The starting design is a 75-residue helical minibinder set against a cysteine desulfurase from Weissella.

Target sequence: MAFEEVVTVPGDPQKYRLNVAVKRYALLDLGFVRNNAGAYVMERSLQPMKGLAKAIKLKVVVNQDLTGIKIKTVNPVGTAKVNIFNLADNSALLELYHYYLDELVTREILQLVA

Starting design: GEEEEEEEEEEREAEEFMEFFFRETRRALRRGNVRIIRYAERFIARNEPRFLRRFRREARSVLREARRFLRRARQ

A model of the two together, with the target as the first chain:
Amino acid sequence: MAFEEVVTVPGDPQKYRLNVAVKRYALLDLGFVRNNAGAYVMERSLQPMKGLAKAIKLKVVVNQDLTGIKIKTVNPVGTAKVNIFNLADNSALLELYHYYLDELVTREILQLVA
Amino acid sequence: GEEEEEEEEEEREAEEFMEFFFRETRRALRRGNVRIIRYAERFIARNEPRFLRRFRREARSVLREARRFLRRARQ
């Protein structure tokens, strides 16, 4: 999956883009960790009462150059995307999904796209 | 055994989540971030019975504060 300037998560009508003012230190303060390719990766459980090994996760990746993002919701192993908007009993999961993405918007990592 | 270790790890993970969640929600309340507070209110209201016992009093306190904030924000 390629880095994109504007991303839509399957099932979510809201589009997000990387904030033009994004700063490397802000990514680190928010818990992003650099990988071997120099990209910044944040991973959060969307089902925190189940334990990390069993939980669907939100994964946000910002490339090294701060020019593109990936946002995906993945199975517990991280091998496949999950459409969280189609899951049964997903209300709490969606609340945390939006909570985390809105935190990234507030902290000027992401911007909402009309 | 392995099942007991897994259960202890899951409880530790839940504790870490709750500490983070309430810290960040209180920050949102101080800053007046309506969208984050609204999602937090809904999440607490749905899941409070499932929270670790030692966090339930804090959850109810934050829930009341979030609801008070959201009522005033609608004015």

The binder's first helix runs from a target loop (P48, M49, G51, L52, K54) to a target helix, where F17, F20 and F21 rest against the patch formed by L96, Y99 and Y100. The binder's second helix follows that same target helix from D102 and E103 back to S91, and N33, in the connecting loop, reaches the target's T106. All structures and binding changes described here are computational predictions, not experimental observations.

## Step 1: Y39->E

The binder's Y39, in helix 2, lies against the target's H98 and Y99. Predicted affinity with Y39->E is compromised. The glutamate still reaches both residues, but it brings a negative charge close to the target's D102. Repulsion and the loss of the ring's broad surface probably both contribute. The working design keeps tyrosine.

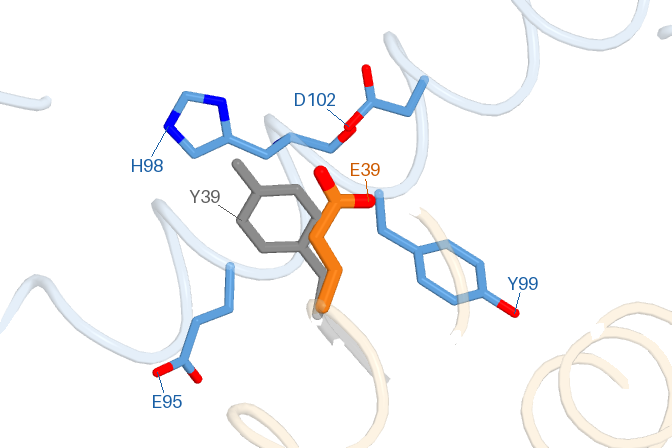
Y39->E near target E95, H98, Y99 and D102, with the old side chain gray, the new one orange and target residues blue. Dashes in these pictures mark polar contacts in a single prediction; the discussion ignores those that don't recur across predictions.

## Step 2: E13->Y

E13, in binder helix 1, touches the target's L52 and hydrogen-bonds to its backbone. Should the binder carry E13->Y, its affinity is expected to fall sharply. The model finds no reliable placement for this variant, so the cause is uncertain, but a bulky ring may be unable to reproduce the bond to the loop. E13 stays.

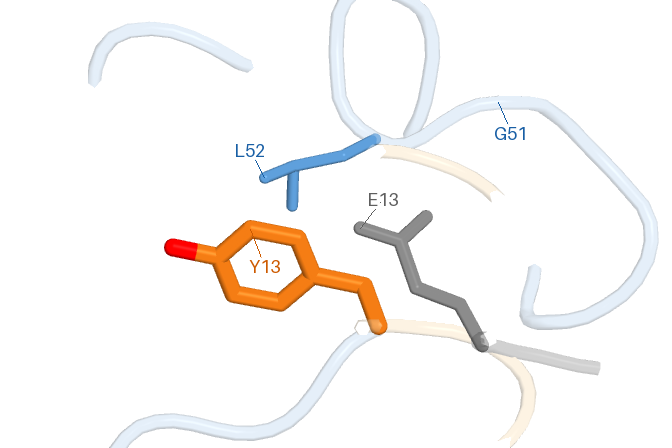
E13->Y beside target G51 and L52.

## Step 3: R35->M

R35, early in binder helix 2, leans on the target's D102 and forms a salt bridge with it. With R35->M, the binder is predicted to hold the target less firmly. Methionine only grazes D102. It is long and flexible like arginine but uncharged, which points to the lost charge pairing as the cost. Arginine is retained.

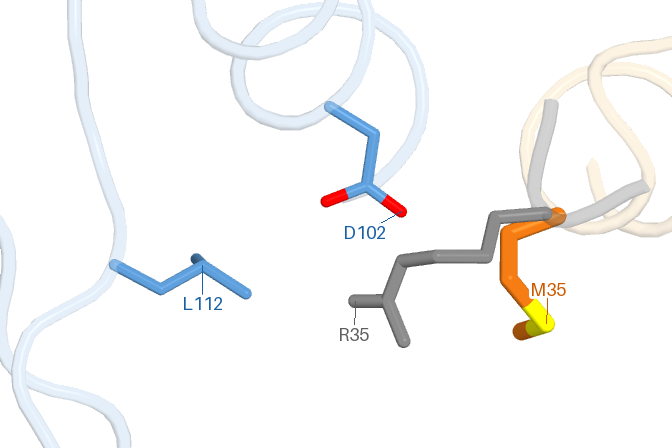
R35->M with target D102 and L112.

## Step 4: R35->Y

The same arginine, paired with the target's D102, now becomes tyrosine. R35->Y is a large predicted loss for binding, and the complex can no longer be modelled with confidence. Neither replacement supplies a positive charge, and the rigid ring may also fit worse than methionine. R35 again stays.

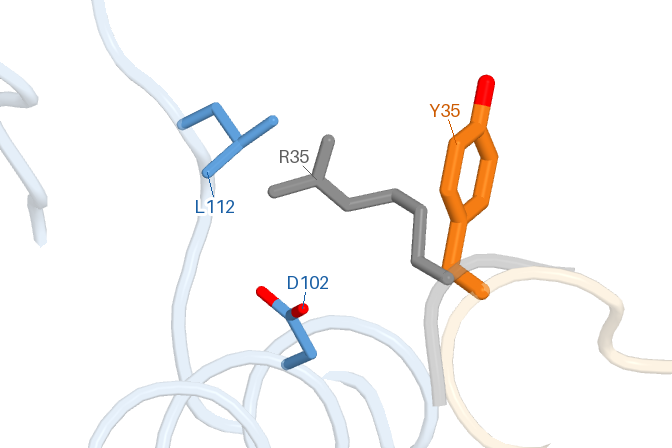
R35->Y with target D102 and L112.

## Step 5: T25->M

T25, in binder helix 1, hydrogen-bonds with the target's Y99 through both side chain and backbone. What T25->M does, in the model, is greatly reduce binding. No dependable bound arrangement emerges. Methionine lacks the hydroxyl and needs more room, and either could disturb the fit around Y99. Threonine is kept.

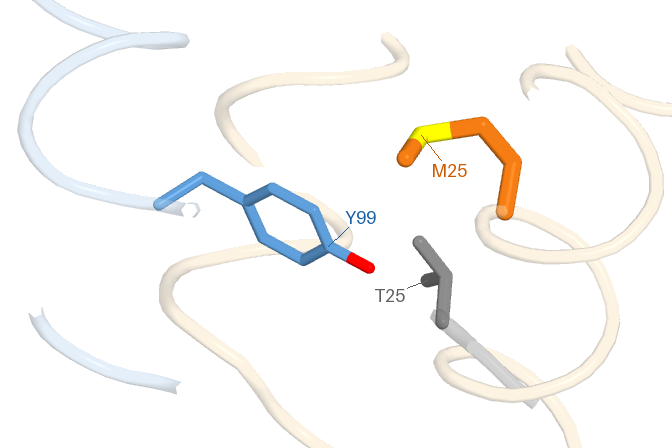
T25->M next to target Y99.

## Step 6: A14->G

The binder's A14, in helix 1, just brushes the target's P48 and M49. A14->G, when placed in the working design, shifts predicted binding very unfavorably, leaving the binder's position uncertain. Such light contact hardly explains the drop. Glycine favors helices much less than alanine does, so it may loosen the segment facing the target loop. A14 remains.

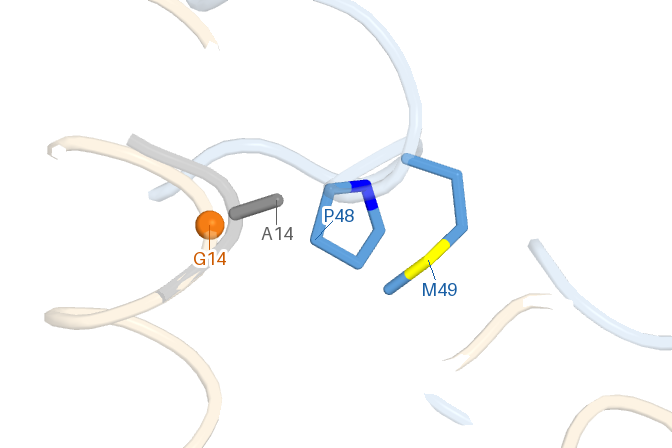
A14->G opposite target P48 and M49.

## Step 7: E24->M

E24, in binder helix 1, sits close to the like charge of the target's E103. Predicted affinity with E24->M is essentially unaltered. Methionine settles against the target's Y99 and E103, and the binder's R27 gains a salt bridge to E103. These look like improvements, yet they bring no net benefit, suggesting that the original repulsion costs little. The working design keeps E24.

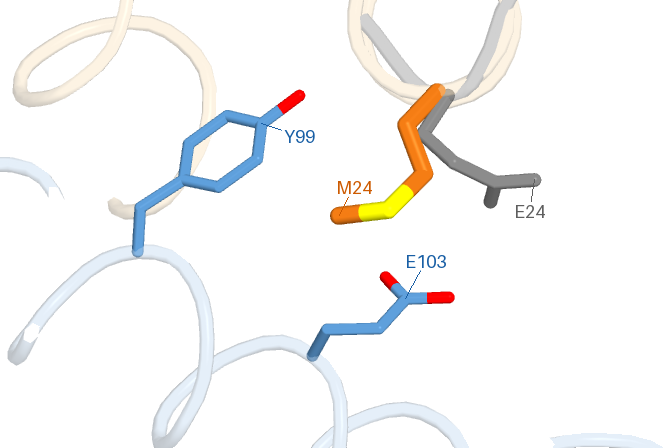
E24->M with target Y99 and E103.

## Step 8: F43->N

F43, in binder helix 2, covers the target's A92 and L96 and has a backbone hydrogen bond with E95. Should the binder carry F43->N, its computed affinity drops steeply. The model cannot settle on a binding mode. A small, polar amide is probably a poor cover for this hydrophobic patch, and phenylalanine stays.

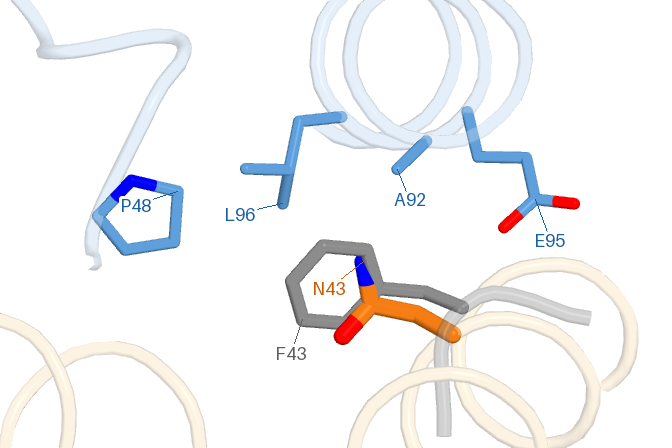
F43->N among target P48, A92, E95 and L96.

## Step 9: R31->Y

R31, at the end of binder helix 1, has no consistent contact with the target. With R31->Y, the modelled binder holds the target about as firmly as before. Tyrosine finds no lasting partner either, which likely explains the tolerance. Elsewhere, binder E24 pairs with target R107, Y39 meets E95 and R50 meets M49, without net effect. The substitution is not carried forward.

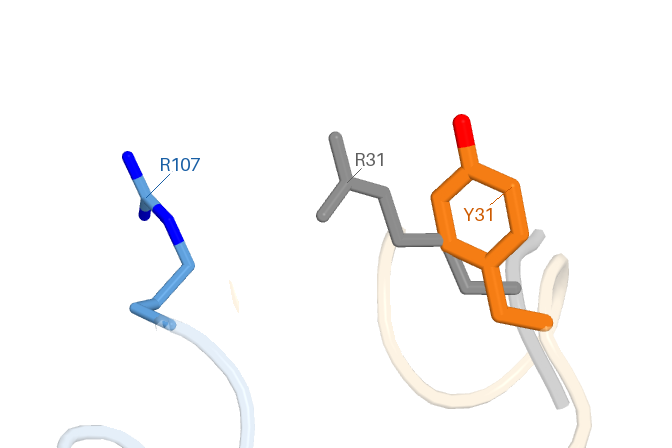
R31->Y with target R107.

## Step 10: E24->F

The binder's E24, near the target's E103, is this time exchanged for an aromatic residue. E24->F is a major loss for predicted binding, with no trustworthy structure of the complex. Since methionine is tolerated here, removing the charge is unlikely to be the cause. A stiff, wide ring more plausibly crowds the target's Y99 and E103. E24 is retained.

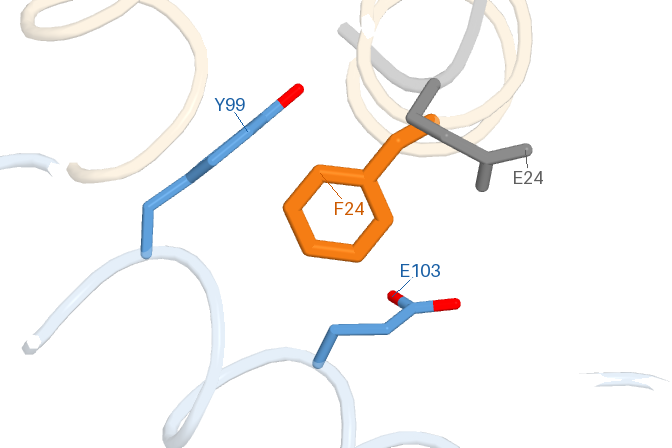
E24->F with target Y99 and E103.

## Step 11: A40->S

A40, in binder helix 2, sits against the target's Y99. What A40->S does is cut predicted binding severely, and the docking becomes unreliable. Serine adds only a hydroxyl, but burying one without a partner is costly, and serine is also a weaker helix former. Either could matter in this close contact, so alanine stays.

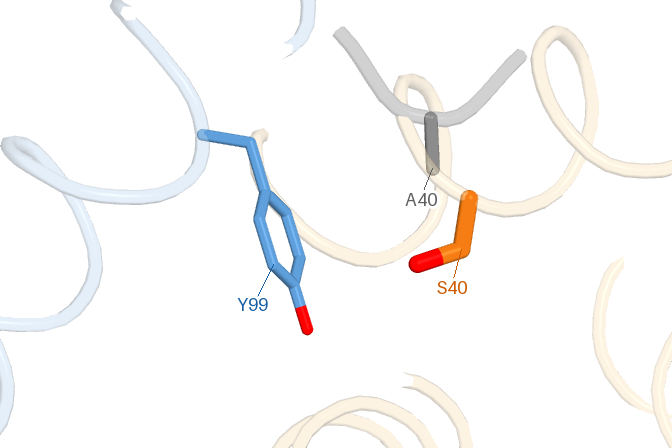
A40->S against target Y99.

## Step 12: I36->Q

I36, in binder helix 2, contacts the target's Y99, D102 and E103. I36->Q, when placed in the working design, shifts predicted binding favorably. Glutamine keeps the contacts with Y99 and E103, and the binder's Y39 now reaches target E95. No new hydrogen bond appears at this stage, but an amide plausibly suits the acidic surroundings better than a branched hydrocarbon. Q36 joins the working design.

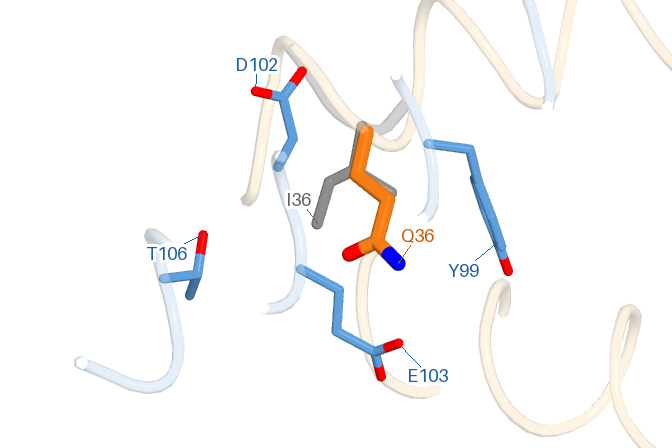
I36->Q among target Y99, D102, E103 and T106.

## Step 13: N33->Y

N33, in the loop between binder helices 1 and 2, touches the target's T106 and hydrogen-bonds to it. Predicted affinity with N33->Y is improved. Tyrosine gives up the bond but lies against T106, while the binder's Q36 gains a hydrogen bond to target E103. The ring's broader surface, the neighboring bond or both may account for the gain. Y33 is carried forward alongside Q36.

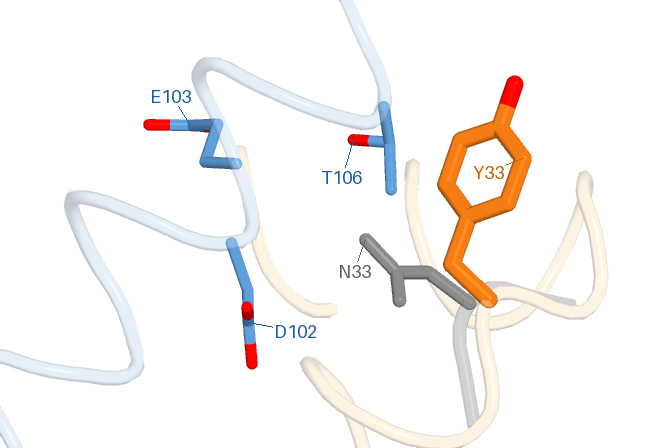
N33->Y near target D102, E103 and T106.

## Step 14: N47->M

N47, late in binder helix 2, makes only glancing contact with the target's A92. Should the binder carry N47->M, its affinity is expected to rise substantially. Methionine nestles against both M49 and A92, probably filling a nonpolar space between the target's loop and helix that the shorter, polar asparagine leaves open.

Elsewhere, binder Q36 gains a backbone hydrogen bond with target D102, and binder R46 gains a hydrogen bond to S91 while no longer resting on E95. The working design now carries Q36, Y33 and M47.

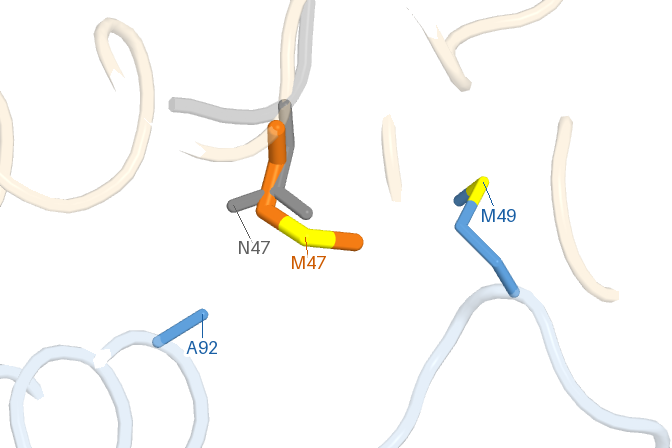
N47->M between target M49 and A92.

## Step 15: T25->A

The binder's T25, still hydrogen-bonded to the target's Y99, is now shortened to alanine. With T25->A, the binder is predicted to hold the target far less firmly, and its placement is no longer well defined. Both a larger and a smaller nonpolar residue fare badly here, so bulk alone is not the explanation. The missing hydroxyl is the likelier common cause, and T25 stays.

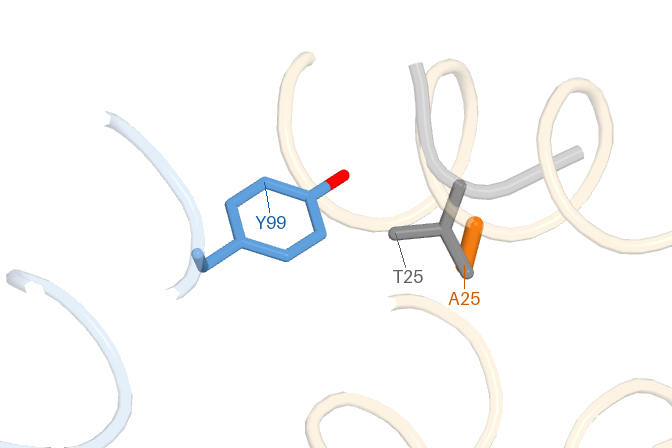
T25->A next to target Y99.

## Step 16: R50->H

The binder's R50, at the end of helix 2, skims the target's M49. R50->H is computed to be roughly binding-neutral. Histidine makes equally faint contact, suggesting that this position contributes little. Binder F43 picks up contact with target E95, while R46 loses its bond to S91 and binder F51 leaves M49. The working design keeps R50.

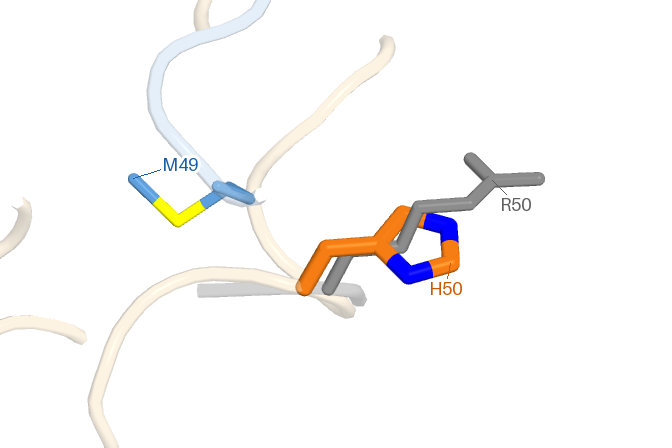
R50->H near target M49.

## Step 17: R46->L

R46, in binder helix 2, lies along the target's S91 and A92 and hydrogen-bonds to S91. What R46->L does, according to the model, is reduce binding heavily. Leucine touches both residues but cannot make the bond. Binder F21 also loses its backbone hydrogen bond with target Y99, although Q36 gains a bond to Y99, R42 forms a salt bridge with E95 and F43 meets E95.

The S91 bond also disappears in step 16 at no apparent cost, so the contacts do not fully explain this result. Arginine's reach, or its positive charge near the target's E95, may matter. R46 is kept.

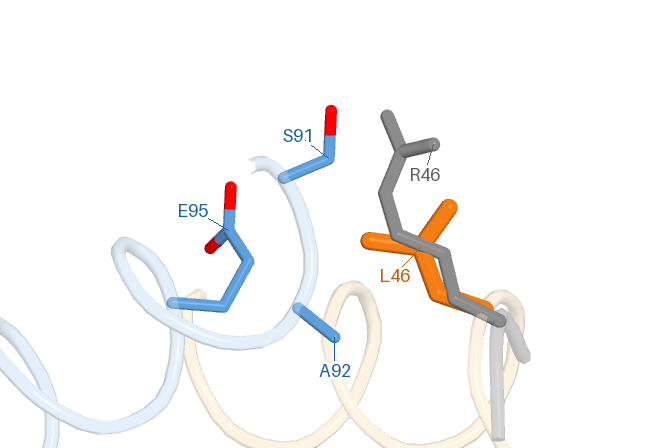
R46->L with target S91, A92 and E95.

## Step 18: E48->L

The binder's E48, in helix 2, makes no sustained contact with the target. E48->L, when placed in the working design, leaves predicted binding about where it was. Leucine also stays clear of the interface, so its hydrophobic surface presumably has nothing to engage. Binder R46 again loses its bond to target S91 without evident penalty. E48 remains.

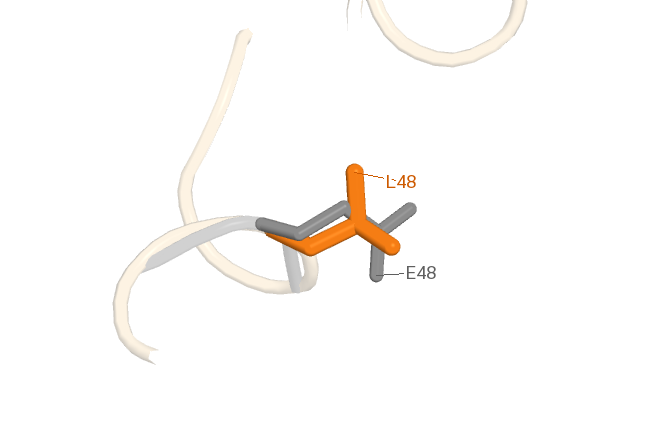
E48->L, with no target residue close enough to be drawn.

## Step 19: E10->V

E10, in binder helix 1, rests on the target's G51 and forms a salt bridge with K54. Predicted affinity with E10->V is effectively unchanged. Valine gives up the salt bridge and touches the target's K50 and G51. The added contact may offset the loss, or the charge pair may be worth little with binder E6 also placed to pair with K54. The substitution is not adopted.

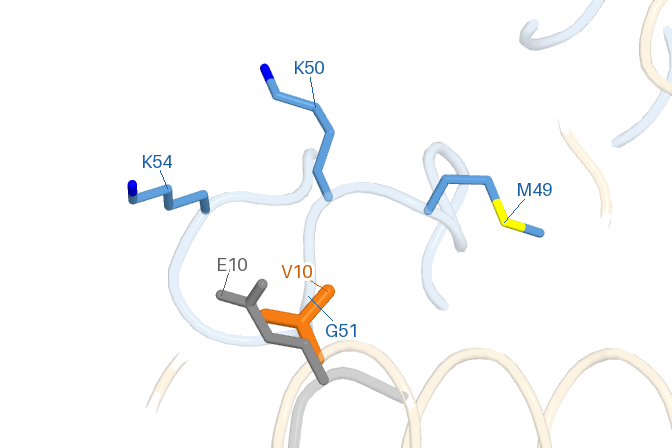
E10->V beside target M49, K50, G51 and K54.

## The resulting design

The best design overall carries N33->Y/I36->Q/N47->M. It is predicted to bind far better than the starting design, and its interface is modelled with confidence.

Final design: GEEEEEEEEEEREAEEFMEFFFRETRRALRRGYVRQIRYAERFIARMEPRFLRRFRREARSVLREARRFLRRARQ

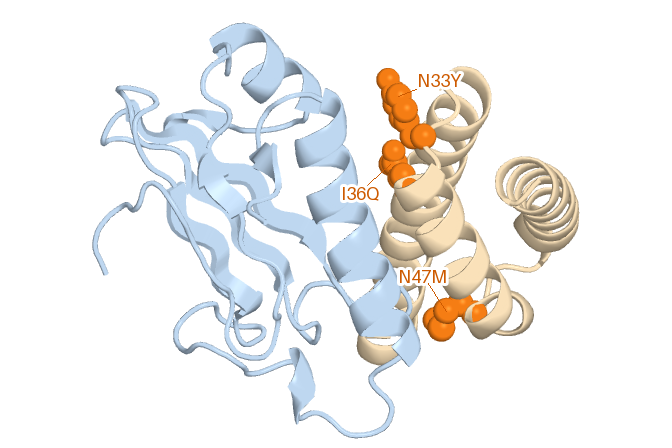
The whole final complex, with the target pale blue, the binder pale orange and the side chains that differ from the start as orange spheres.

## What the target wants

The predictions favor a close fit around the target's Y99, with a hydroxyl-bearing threonine at binder position 25, a small nonpolar alanine at 40 and an aromatic ring at 39. Over the target's M49, A92 and L96, they favor hydrophobic cover from phenylalanine at 43 and methionine at 47. The binder's F17 and F21 also line this surface, though neither was varied.

Near the target's acidic D102 and E103, the model prefers a positive charge at binder position 35 and an amide at 36, with tyrosine at 33 against T106. It also favors keeping R46 beside the target's S91, and E13 and A14 against the target loop.

The changes to avoid, by these predictions, are an acid at 39, aromatic rings at 13, 24 or 35, glycine at 14, polar replacements at 40 or 43, nonpolar ones at 25, and leucine at 46. Binder positions 10, 31, 48 and 50 accept the substitutions tried, as 24 accepts methionine, but none of these offers a predicted gain.